# Shaping a minibinder for a Sphingomonas DUF6916 protein

The target is a DUF6916 family protein from Sphingomonas.

Target sequence: MTEELLPRPMVLEEFTPLVGKIVRVDCEPRNVDLTLVEAAPLPDRGATPRPPFVVIFHSDPKVKLLAGIYAMRSGSFGPALVYLENTVPPRDAVPGHYYQAVFN

Starting binder sequence: HLNRDGEIRPRYGIAVEDMEVKEKIIFDFRGRRFLVLIYEAQGLTIYPHFLIAPDGRLLKFKGAFQLLLEDVETSPFTHRDLIENYLAAVLQ

All structures and binding effects described here are computed rather than measured.

## The binder's N-terminal loop

Should the binder carry Arg4Ser, its predicted affinity holds about steady. Neither side chain makes a lasting target contact from this loop position, which probably explains the tolerance. The starting design remains the current lead, the basis for each new mutant.

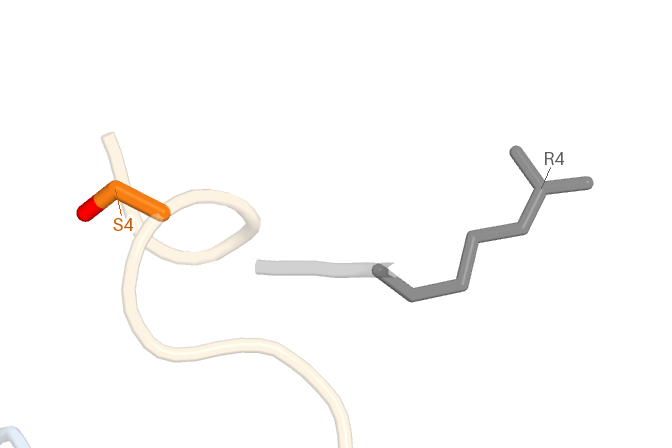
Arg4Ser, with the old binder laid onto the new pose: old side chain gray, new one orange, and no target residue (blue in other close-ups) near enough to draw. Only one of the repeated predictions is pictured each time, with dashes for its possible hydrogen bonds; only those that persist from model to model count as bonds in the text.

Pro10Ala is expected to weaken the complex greatly. Pro10 rests against target Ile69 and Tyr70, whereas the alanine mutant cannot be placed reliably. The proline ring may both supply a nonpolar surface and hold the loop in shape, and it stays.

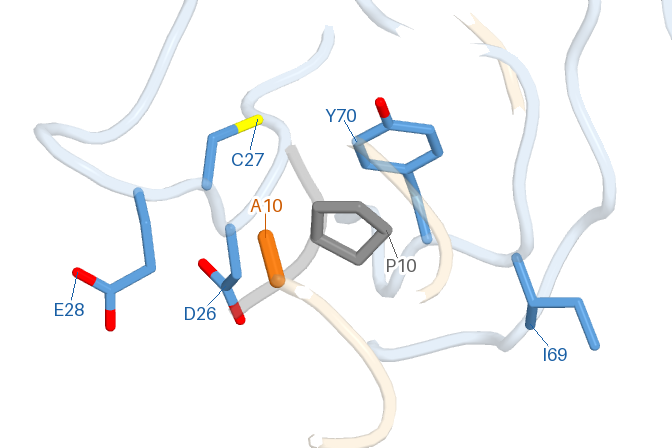
Pro10Ala laid onto the earlier pose, with target Asp26, Cys27, Glu28, Ile69 and Tyr70.

Tyr12Asn makes predicted binding stronger. Tyrosine merely leans on target Asp26, while asparagine hydrogen-bonds to it, suggesting that a small polar group suits this carboxylate. Binder Arg11 and Lys60 also gain salt bridges to target Asp26 and Glu85, respectively, although packing against target Thr48 is lost. This mutant becomes the current lead.

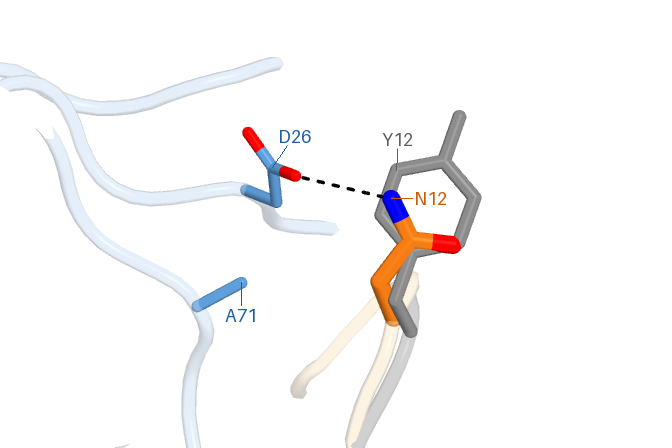
Tyr12Asn beside target Asp26 and Ala71.

## Contacts with the target's loops and C-terminus

When Phe77Leu is introduced, the modelled complex is weaker. Phe77, in a binder loop, lies against target Ala47, which leucine only grazes, and binder Lys60 loses its salt bridge. The longer, flat ring probably reaches this surface better, so the current lead keeps it.

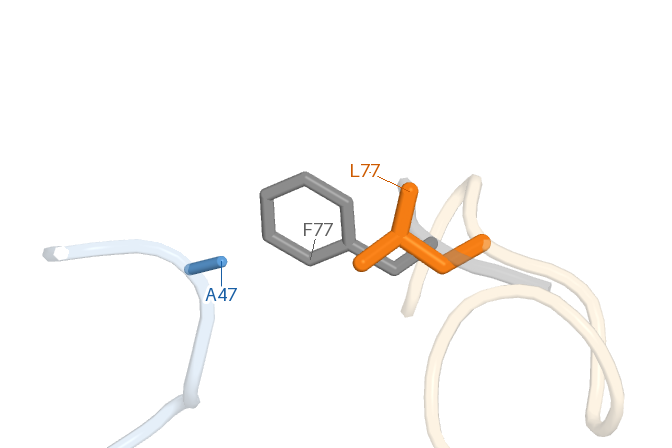
Phe77Leu beside target Ala47.

The mutant combining Arg11Lys and Asn85Asp shows poorer predicted binding. Lysine preserves the backbone hydrogen bond and packing around target Asp26, but loses arginine's salt bridge to that residue and its hydrogen bond to target Asn31. In the binder's second helix, Asp85 gains a salt bridge to target Arg45. Losing arginine's branched hydrogen-bonding group may outweigh that gain, though neither substitution is tested alone. Both are dropped.

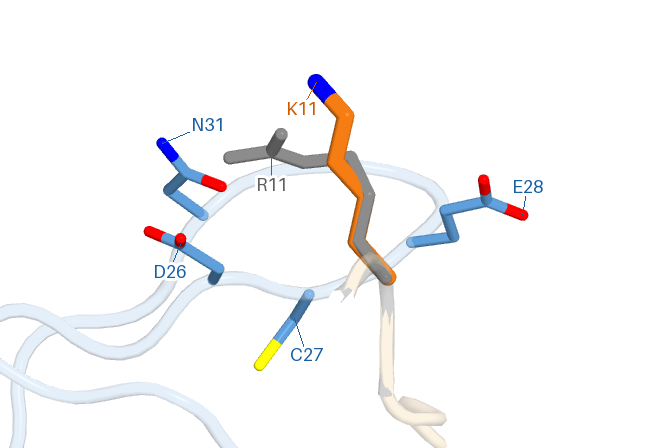
Arg11Lys with target Asp26, Cys27, Glu28 and Asn31.

Should the binder carry Leu68Asp and Asn85Asp, its predicted affinity falls sharply. Leu68, on the fourth strand, covers target Pro7, Arg8 and Pro9, while aspartate reaches only Pro7. Binder Asp85 again pairs with target Arg45. The steeper fall than in the previous mutant suggests that a short, charged side chain fits the proline-rich patch poorly. The current lead stands.

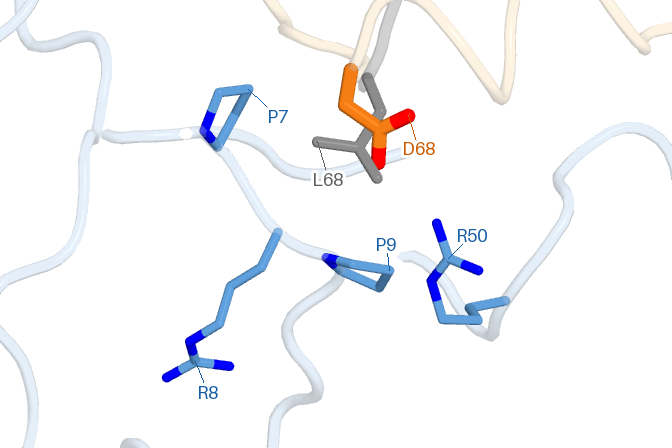
Leu68Asp with target Pro7, Arg8, Pro9 and Arg50.

Together, Gly6Asn and Leu67Lys are expected to strengthen the complex. On the fourth strand, Leu67 touches target Pro49 and Asn104; lysine gives up Pro49 but hydrogen-bonds to the Asn104 backbone. Its amine may suit this polar end of the target chain, which binder Tyr86 now contacts too. In the loop, Gly6 brushes target Lys64 and Asn6 has no stable partner. The separate contributions are unknown, and both substitutions enter the current lead.

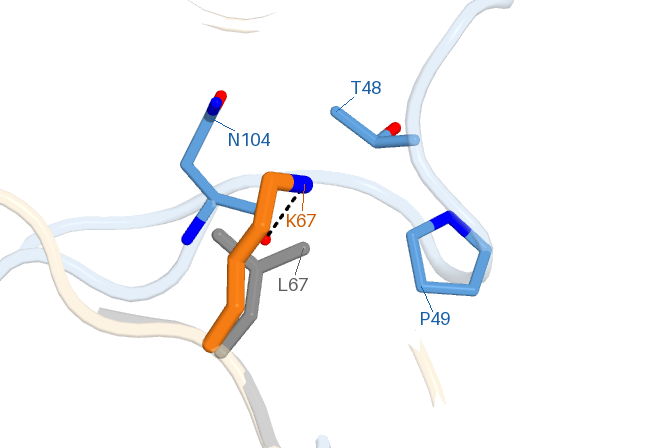
Leu67Lys with target Thr48, Pro49 and Asn104.

Glu7Ala makes computed binding much weaker. Both side chains rest on target Leu66, so the local contacts do not explain the drop. The loop may need the negative charge, or distant losses may matter, including binder Lys60's hydrogen bond to the target Asn86 backbone. Glu7 stays.

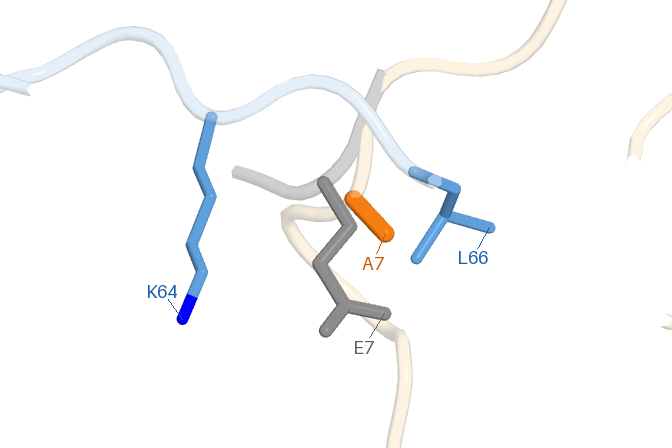
Glu7Ala beside target Lys64 and Leu66.

When Pro54Glu and Asp71Glu are introduced, the modelled complex is far weaker. Asp71, in the first helix, sits against target Pro49 and forms a salt bridge with target Arg50. Glutamate does neither despite its equal charge, hinting that length matters, and hydrogen bonds to target Asn104 also disappear. Binder position 54 has no lasting target contact either way, but removing its proline could loosen a loop. Neither substitution is kept.

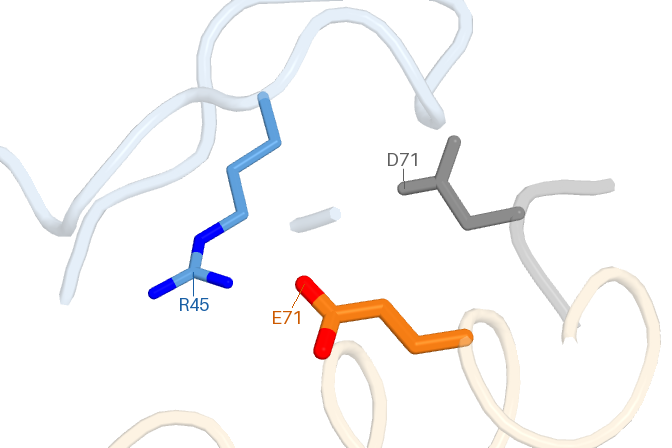
Asp71Glu near target Arg45, with the old binder laid onto the new pose.

## The target's strands and their surroundings

The Tyr86Leu mutant shows much poorer predicted binding. From the second helix, Tyr86 lies across target Val102 and Asn104, while leucine scarcely reaches Asn104. Nearby binder Ala89 also loses touch with target Arg45. A flat ring seems to fit here better than a branched chain, and tyrosine is retained.

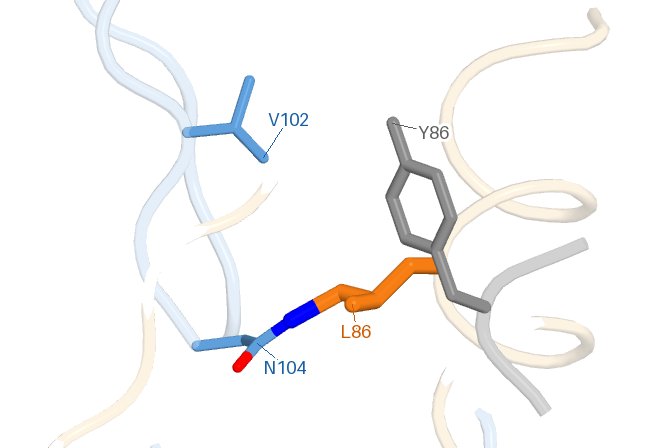
Tyr86Leu beside target Val102 and Asn104.

Should the binder carry Pro48Arg and Lys62Phe, its affinity is predicted to rise. Pro48, on the third strand, has no stable target contact, but arginine reaches out to hydrogen-bond with target Tyr83 and form a salt bridge with target Glu85. On the fourth strand, Phe62 lacks the backbone hydrogen bond that Lys62 makes to target Gln100. Elsewhere, binder Met19 gains contact with Tyr83, and binder Asn6 bonds to the target Lys64 backbone. Arginine's charge pairing is a plausible cause, though it is not isolated. Both substitutions join the current lead.

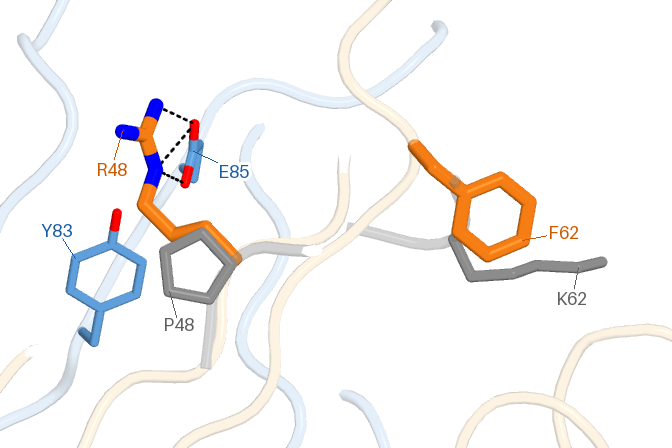
Pro48Arg and Lys62Phe with target Tyr83 and Glu85.

Asn12His with Phe65Leu is expected to weaken the complex severely. Histidine preserves the loop's hydrogen bond to target Asp26 and adds packing. On the fourth strand, however, leucine loses Phe65's contacts with target Val102 and Asn104, and binder Gln66 loses its backbone bond to Asn104. This points toward the missing phenyl ring, without clearing histidine. Both are discarded.

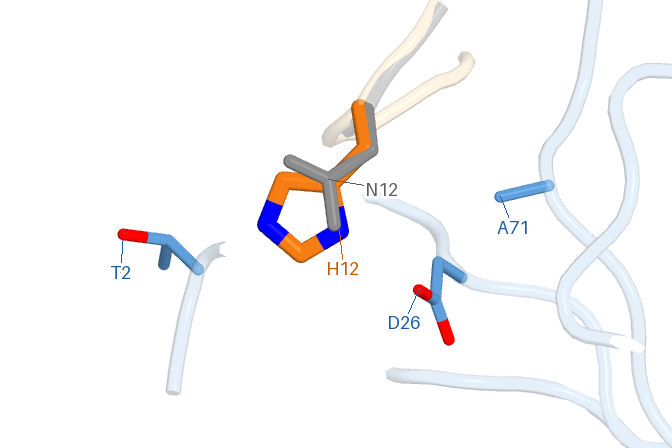
Asn12His with target Thr2, Asp26 and Ala71.

Combining Ala64Val and Tyr86His makes predicted binding little different. On the fourth strand, valine settles against target Tyr83 and Gln100, which alanine only skims. Histidine loosens tyrosine's contact with target Val102. A gain may offset a loss, or histidine's ring may be an adequate replacement. The current lead is unchanged.

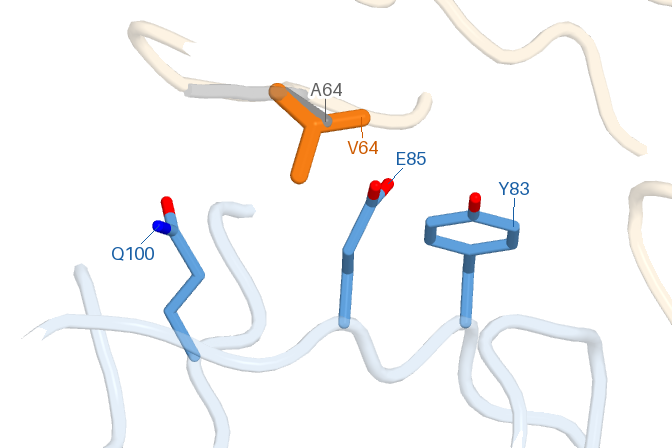
Ala64Val with target Tyr83, Glu85 and Gln100.

When Gln42His and Gln66Trp are introduced, the computed complex is much weaker. Gln66 nestles against target Tyr83 and Phe103, bonds to the Tyr83 backbone, and pairs its own backbone with target Val102 and Asn104. Tryptophan trades all of this for contact with target Leu42, probably because it is too bulky. In a binder loop, His42 also loosens Gln42's contact with target Ile69, so both substitutions may contribute. Neither is kept.

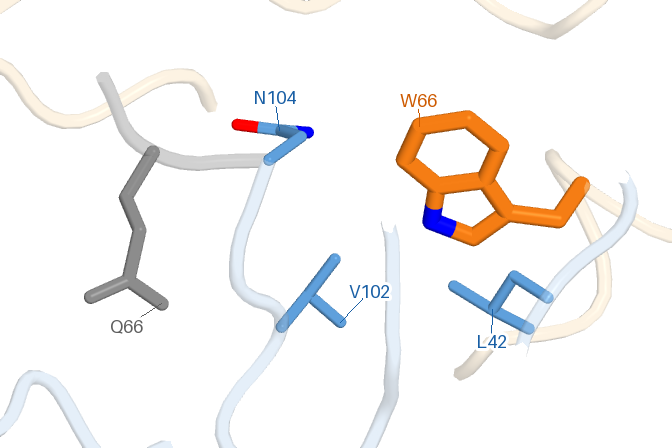
Gln66Trp with target Leu42, Val102 and Asn104, the old binder laid onto the new pose.

The mutant carrying Ile46Val and Asn85His shows essentially unchanged predicted binding. Position 46 on the third strand still meets target Tyr83, and position 85 in the second helix still meets target Ala47. Preserved packing likely explains the tolerance, and the current lead stays as it is.

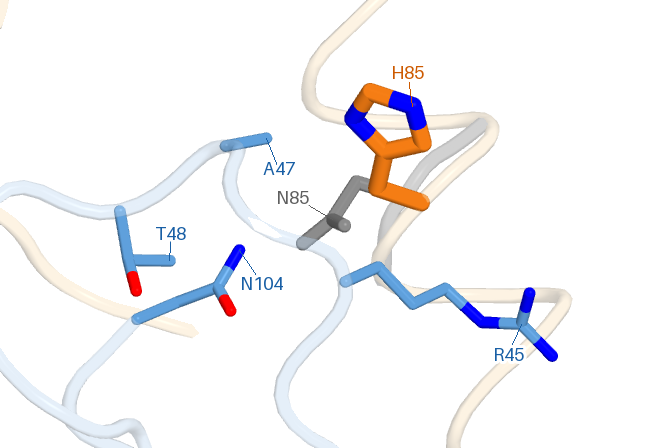
Asn85His with target Arg45, Ala47, Thr48 and Asn104.

Should the binder carry Glu7Asp, its predicted affinity stays about level. Aspartate leaves target Leu66 and only brushes target Glu28, Pro29 and Lys64. Alanine keeps the Leu66 contact yet fares far worse, so charge appears to matter more than packing at this loop position, although no salt bridge is seen. The current lead keeps Glu7.

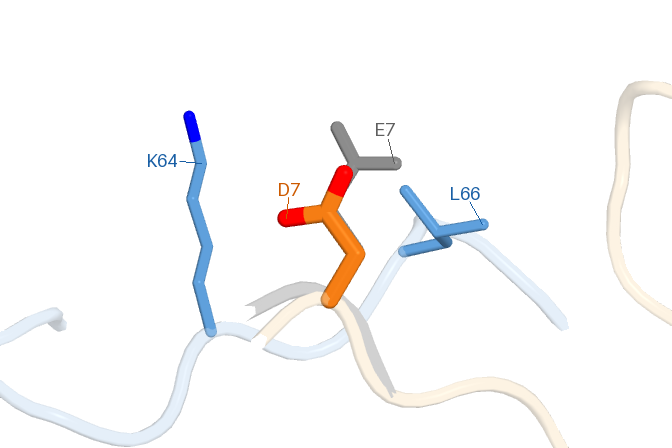
Glu7Asp beside target Lys64 and Leu66.

## The whole interface

The best design carries Gly6Asn, Tyr12Asn, Pro48Arg, Lys62Phe and Leu67Lys. It is predicted to bind far better than the starting binder, with a confidently modelled interface.

Final sequence: HLNRDNEIRPRNGIAVEDMEVKEKIIFDFRGRRFLVLIYEAQGLTIYRHFLIAPDGRLLKFFGAFQKLLEDVETSPFTHRDLIENYLAAVLQ

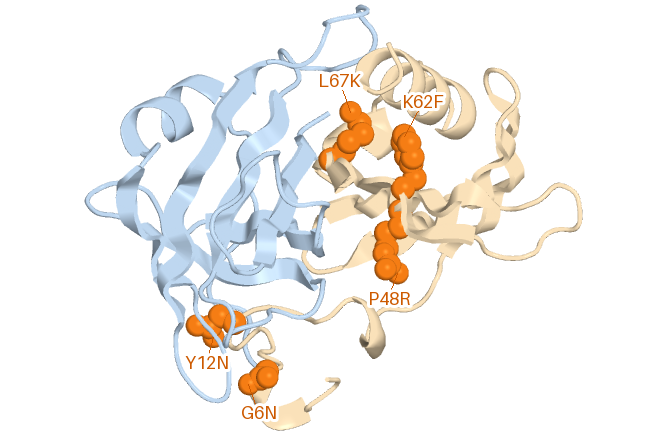
The final complex, with the target pale blue, the binder pale orange and the substituted side chains as orange spheres.

The predictions favor a binder loop that hydrogen-bonds along the target backbone around Asp26 and from Lys64 to Ile69. Within that loop they prefer an acid at position 7, proline at 10, and Arg11 and a small polar Asn12 facing target Asp26.

On the binder's strands, they favor aromatic Phe65 and slender, polar Gln66 against the target's C-terminal stretch, with nonpolar Leu68 on target Pro7 to Pro9. Long basic side chains appear useful at binder positions 48 and 67, facing target Glu85 and Asn104, though each arrives with a second substitution. Further along the binder, short, acidic Asp71 pairs with target Arg50, and rings at 77 and 86 cover target Ala47 and Val102.

Binder positions 4 and 46 tolerate the changes tried. The models argue against leucine in place of the interface's aromatic rings and against alanine at 7 or 10. Less certainly, they disfavor bulk at 66 and an acid at 68. Even swaps that preserve charge, as at 11 and 71, can forfeit a modelled salt bridge.